# Minibinder variants against a pyridoxamine 5'-phosphate oxidase domain protein

The target is pyridoxamine 5'-phosphate oxidase N-terminal domain-containing protein.

Target sequence: MKEFIANIQTAIIGTLDAKGDPFSSYAPYVYDNNRFYVYISDIATHAKNIQANPKASLFFVEDESKTENLFARKRVSLQCDSTKIVRWTERFEAVMGLFAQKFDAKMVKTLKKMTDFNLYELKVNYGEATFGFGKAYFVGGENMDELVARTGDNPHHGVK

Starting minibinder: MKRKSKLTNEEANKIQDEYFEYLLDNGIEKPEFEDFIEFLKSKGVEVEGKKDYKLALLFLLYARLKYLEKNGKENKEEVLKELDEVKDQ

Structure prediction before any mutation:
Amino acid sequence: MKEFIANIQTAIIGTLDAKGDPFSSYAPYVYDNNRFYVYISDIATHAKNIQANPKASLFFVEDESKTENLFARKRVSLQCDSTKIVRWTERFEAVMGLFAQKFDAKMVKTLKKMTDFNLYELKVNYGEATFGFGKAYFVGGENMDELVARTGDNPHHGVK
Amino acid sequence: MKRKSKLTNEEANKIQDEYFEYLLDNGIEKPEFEDFIEFLKSKGVEVEGKKDYKLALLFLLYARLKYLEKNGKENKEEVLKELDEVKDQ
């Protein structure tokens, strides 16, 4: 699971608008210490949605051009709770450093100075993964980073 | 007292919001660093060592930038330059 997600540079994001309707968007992300992070502008719809309702989903899907069977496309769907990480704290600086390592450091430095951008931490509370026909899993374990088979021989870890 | 670098996210958010509202309420465009350090002390927060001072300075410069933007001011170049200098040091 972790290697699959790490090979995808942006996350597809689901958020809820004021009417409770789903809204799809995307952002570059970093993953660190079992948390996902996105750095997004307050003027964008997904940021307004997260500020009003902290529930969000992250969706990672295999590149369409690399998929042999589109009906069995490899994917991970994560349900998360979001928390704003306050600027100029130790955690904010650490995560923005990870963005600068993963992406264009000059671009990240520029975006970091923009007052309408905020950092959000996404904590996974539920997840499902599919890595081929008949290979369906729940996401489990203490850190919500382990695959738990829905049927089969793998033991359940940390999630009931 | 807590060091600034050891604040929880919730604690940091509350203190930062309170300080920004203080600046707005009193029309303070260029707050002095020492006054901000005293504000933190009044909230039970000590600034100790090079890391804490750097984070406090970064927040102060960011608060100045937000103040200028909130009040429709266009003279942000000085603050942006100072922000760049802190990160490069």

All structures and outcomes here are computed rather than measured, so real binding may differ.

1. The first round is K51R, in helix 3 of the binder, where K51 rests against the target's E90 and forms a salt bridge with it. Relative to the starting design, K51R is predicted to make a far poorer binder, so the start remains the current lead. The variant cannot be placed reliably on the target, leaving no new contacts to inspect. Arginine keeps the positive charge, so its broader guanidinium group may be the problem, but that is a guess.

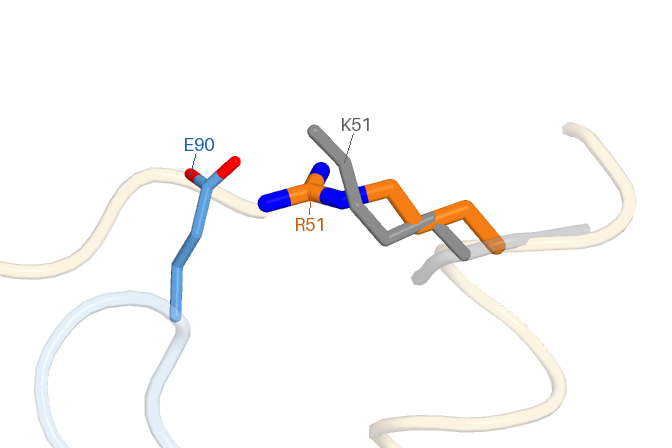
K51R overlaid on the earlier design's pose near target E90, with the old side chain in gray, the new one in orange and the target in blue. Only one of the repeated predictions is pictured each time, with dashes for its possible hydrogen bonds; a bond that most other predictions lack is treated as absent in the text.

2. Next is S5R, in a binder loop where the serine only grazes target E90. Computationally, the binder carrying S5R binds less well than the current lead, and S5 stays. No dependable bound structure emerges. An arginine near a glutamate looks attractive on paper, but a long side chain on a loop may cost more to hold in place than the charge pairing returns.

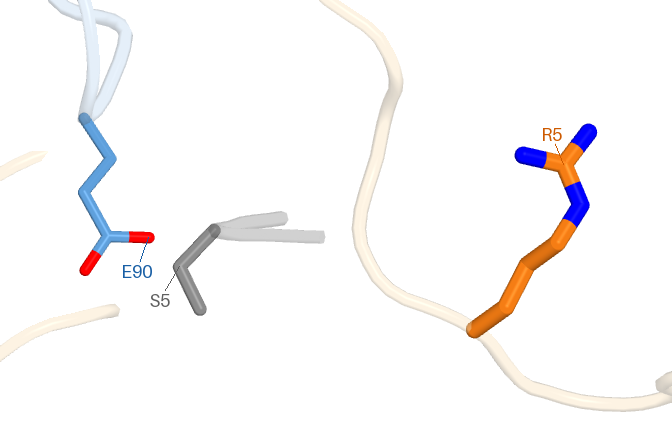
S5R superimposed on the earlier design's pose, with target E90.

3. D84L changes a helix 4 aspartate of the binder that lies against target K113 and pairs with its charge. Predicted binding goes sharply down, and the change is dropped. The model finds no convincing placement for the variant. Leucine branches much as aspartate does but is nonpolar, so the likely cost is the lost salt bridge beside a lysine-rich stretch of the target.

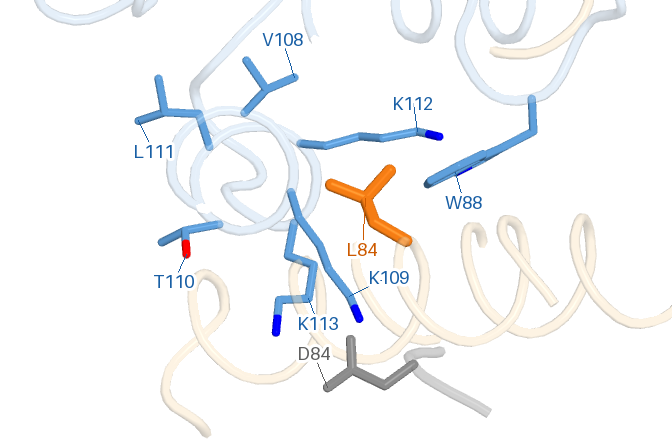
D84L laid onto the earlier design's pose, with target W88 and the stretch from V108 to K113.

4. K87E reverses a charge in binder helix 4, at a lysine with no consistent target contact. The K87E variant outperforms the current lead in predicted binding and takes its place. Binder E87 now lies along target K112 and forms a salt bridge with it, while binder L55 picks up contact with target E93. The new glutamate also sits near the like charge of E93, but pairing with K112 apparently outweighs that. Removing a positive charge from the neighborhood of the target's lysines may help as well.

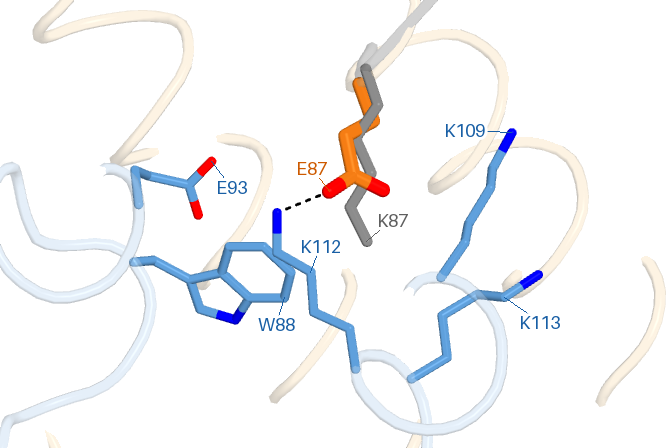
K87E with target W88, E93, K109, K112 and K113.

5. With K87E carried forward, L83E changes a helix 4 leucine that only brushes target W88 and K113. Relative to the current lead, L83E is expected to make a much weaker binder, so L83 is kept. There is no trustworthy pose to read. The leucine's light contacts hardly explain so large a drop; it may support the binder's own packing, or a carboxylate may be too shielded from water here. Evidently the predictions do not reward an acid just anywhere on this helix.

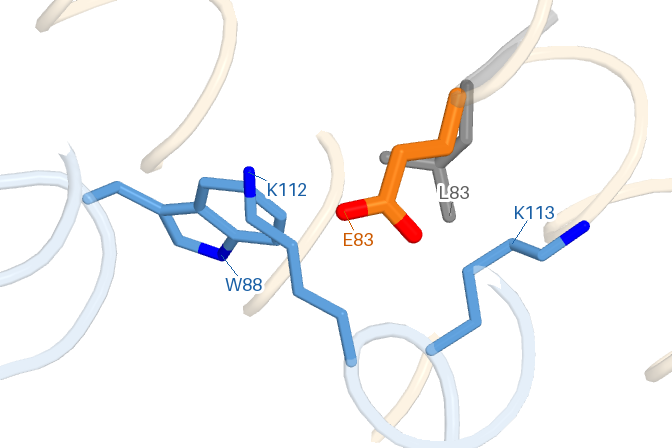
L83E overlaid on the earlier design's pose, with target W88, K112 and K113.

6. L80K/D88N makes two changes in binder helix 4, where L80 leans on target K113 and D88 forms a salt bridge with target K109. Computationally, this binder compares unfavorably with the current lead, and neither change is kept. K80 still touches K113, and N88 hydrogen-bonds to K109. Elsewhere, binder K6 gains a salt bridge with target E90, and binder L83 settles against target W88. Both changes make the helix less negative where it faces lysines, which plausibly explains the loss, though their shares cannot be separated.

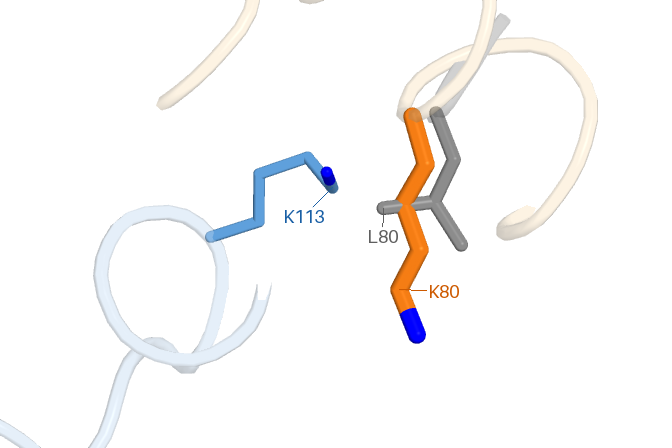
L80K beside target K113.

7. F59Y/K66N moves to binder helix 3, where F59 sits against target W88 and K66 against target T115. Predicted binding stays about level, and the current lead is unchanged. Y59 keeps the contact with W88, whereas N66 hardly reaches T115. Binder S5 and L83 gain contact with target E90 and W88 respectively, and binder L55 loses target E93. Keeping an aromatic ring at 59 may be enough, although opposing effects of the two changes could also be cancelling.

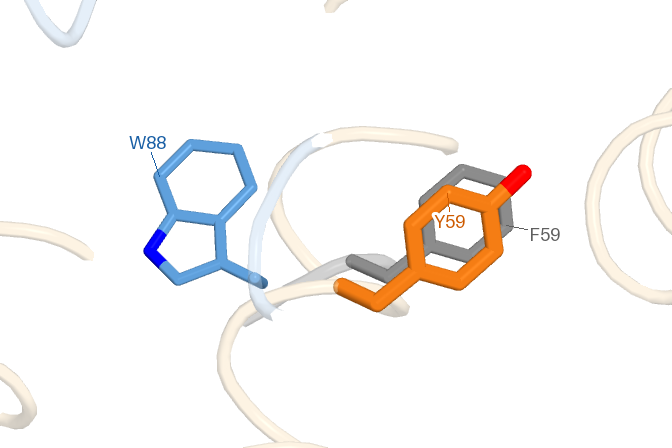
F59Y beside target W88.

8. In A12M/Y62R, the binder's helix 1 alanine only skims target V86 and T89. Y62, in helix 3, nestles against target R87, W88 and T115, and hydrogen-bonds to R87 and the backbone of T115. The variant's modelled binding falls far short of the current lead, and it is set aside. Its placement is too uncertain to give contacts. Trading an aromatic ring for a positive charge beside R87 is a plausible cause, but methionine could also be crowding the space at position 12.

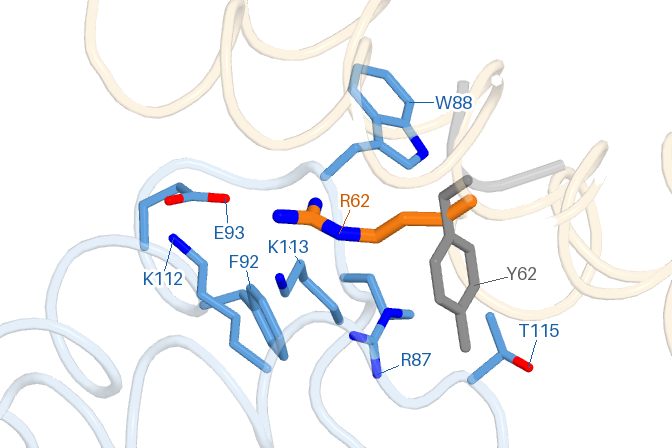
Y62R among target residues including R87, W88, K113 and T115.

9. A12Q/Y62E changes the same binder positions: the alanine at the edge of target V86 and T89, and the tyrosine against R87, W88 and T115. Relative to the current lead, this pair makes a far poorer binder in the prediction and is not carried forward. Again no reliable pose appears. Since the pairs fare badly with either charge at 62, repulsion from R87 cannot explain both. Loss of the ring, extra bulk at 12, or the two together would fit.

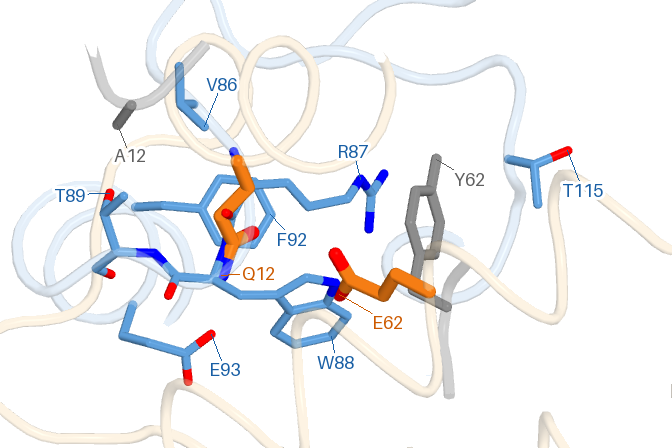
A12Q/Y62E superimposed on the earlier design's pose, with target residues including V86, R87, W88, T89 and T115.

10. N13E/K66L combines a change in binder helix 1, where N13 touches target V86, with one in helix 3, where K66 touches target T115. Computationally, the binder carrying both compares favorably with the current lead and replaces it. E13 keeps the V86 contact and adds a salt bridge to target K84, while L66 stays against T115. The new charge pair is an appealing explanation, but leucine may also suit the threonine's methyl group and stabilize the helix. Neither change is tested alone, so the credit belongs to the pair.

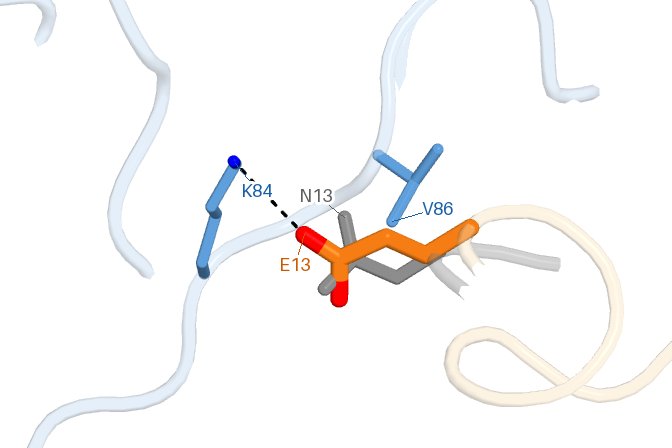
N13E with target K84 and V86.

11. On a lead now carrying N13E/K66L/K87E, E69Q alters a helix 3 glutamate that rests on target T115 and hydrogen-bonds to it. The direction of predicted binding is downward, so E69 stays. Q69 retains both the packing and the hydrogen bond, so the contacts do not explain the result. Possibly a charged carboxylate accepts that bond more strongly than a neutral amide.

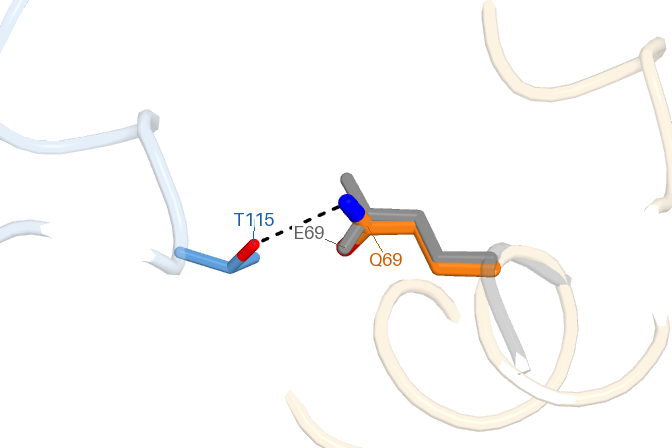
E69Q beside target T115.

12. N9L replaces an asparagine in binder helix 1 that hydrogen-bonds to the backbone of target K84 and V86 and also lies against V86. The N9L variant underperforms the current lead by a wide margin in predicted binding, and N9 is retained. L9 fits against target I85 and V86, but its side chain cannot form hydrogen bonds. It probably covers backbone polar groups without giving them a partner. A stretch with hydrophobic side chains can still call for a polar neighbor when its backbone is exposed.

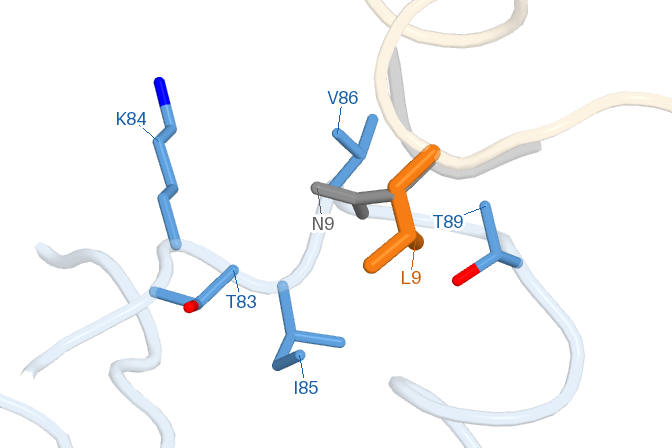
N9L with target T83, K84, I85, V86 and T89.

13. Q16G/E87K changes the binder's helix 1 glutamine, which hydrogen-bonds to the backbone of target R87, and the helix 4 glutamate paired with target K112. Relative to the current lead, the combination is predicted to bind much more poorly, and both changes are dropped. The model cannot settle on a bound arrangement. E87K undoes round 4, so it probably contributes. Glycine also removes the hydrogen-bonding side chain and tends to loosen helices, but its share of the loss is unknown.

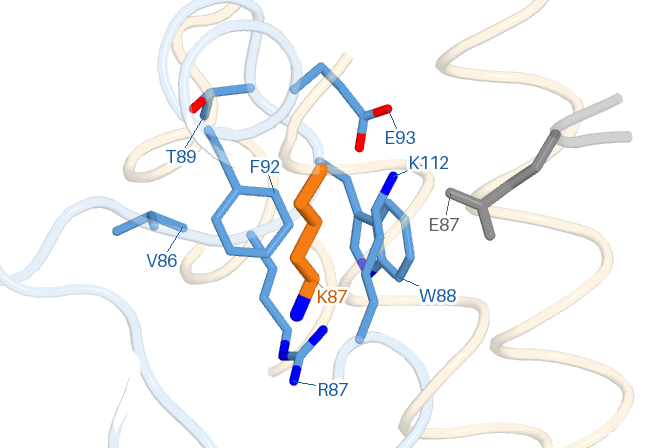
E87K laid onto the earlier design's pose, with target residues including W88, E93 and K112.

14. E69N returns to the binder glutamate that touches and hydrogen-bonds to target T115. Computationally, the binder carrying E69N binds less well than the current lead, which stands. The shorter N69 keeps a hydrogen bond but no longer packs against the threonine. Reach may matter, yet glutamine has the reach and also loses ground in round 11, so the missing negative charge is the simpler inference for both.

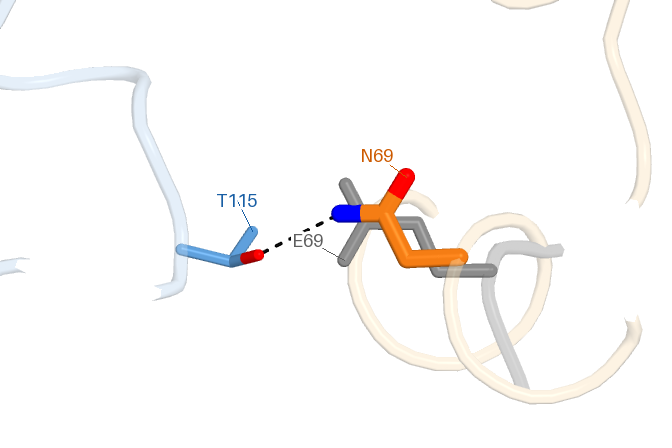
E69N beside target T115.

15. Y62W changes only the binder's helix 3 tyrosine, which contacts target R87, W88 and T115 and hydrogen-bonds to R87 and the T115 backbone. Predicted binding goes up, and this variant becomes the current lead. W62 gives up those hydrogen bonds, keeps the packing and extends it to target K113. That suggests a broad aromatic surface matters more here than the hydroxyl, which also fits rounds 8 and 9, where the ring is removed.

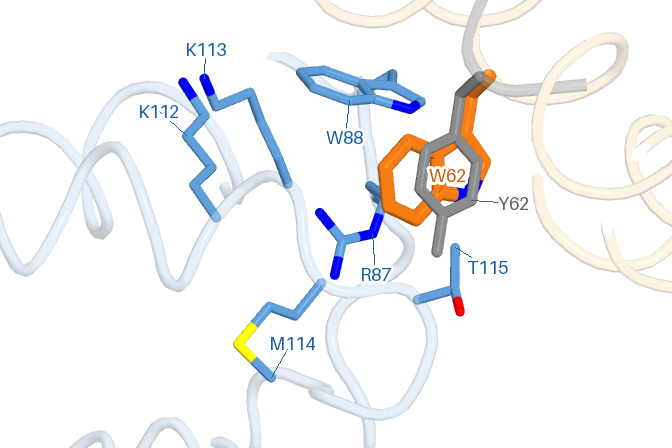
Y62W with target R87, W88, K112, K113, M114 and T115.

The best design of the series carries N13E/Y62W/K66L/K87E. It is predicted to bind far better than the start, with a confidently modelled interface.

Final sequence: MKRKSKLTNEEAEKIQDEYFEYLLDNGIEKPEFEDFIEFLKSKGVEVEGKKDYKLALLFLLWARLLYLEKNGKENKEEVLKELDEVEDQ

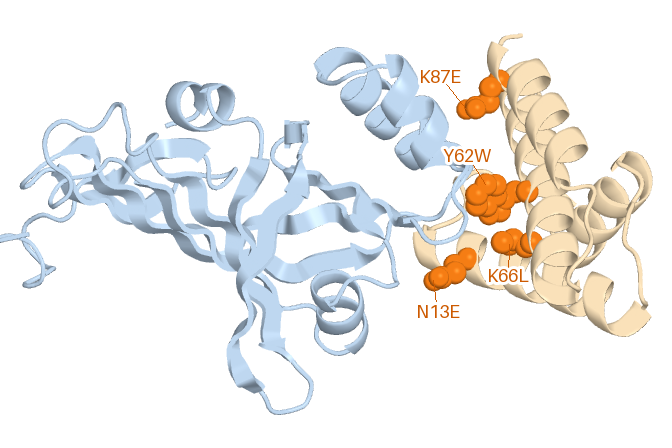
The whole final complex, with the target in pale blue, the binder in pale orange and side chains that differ from the start as orange spheres.

Against this target, the predictions favor a nonpolar, aromatic center on binder helix 3. L55, L58, F59 and W62 gather around target W88, while W62, L65 and L66 cover target T115. Tryptophan is preferred over tyrosine at 62, and glutamate over either amide at 69. Along the target's K84 to R87 stretch, they favor polar side chains that bond to the backbone, clearly binder N9 and probably Q16.

Around that center, they favor acids facing the target's lysines: binder D84 with K113, E87 with K112 and, on the evidence of paired changes, E13 with K84 and D88 with K109. Binder K6 pairs with target E90 in the final model. K51 and L83 are worth keeping even though neither is a steady contact there.

The predictions disfavor leucine in place of binder N9 or D84, an acid at 83, and arginine at 5 or 51. Less certainly, because these changes come in pairs, they also argue against lysine at 80, glycine at 16, and a charged residue at 62 combined with a larger one at 12.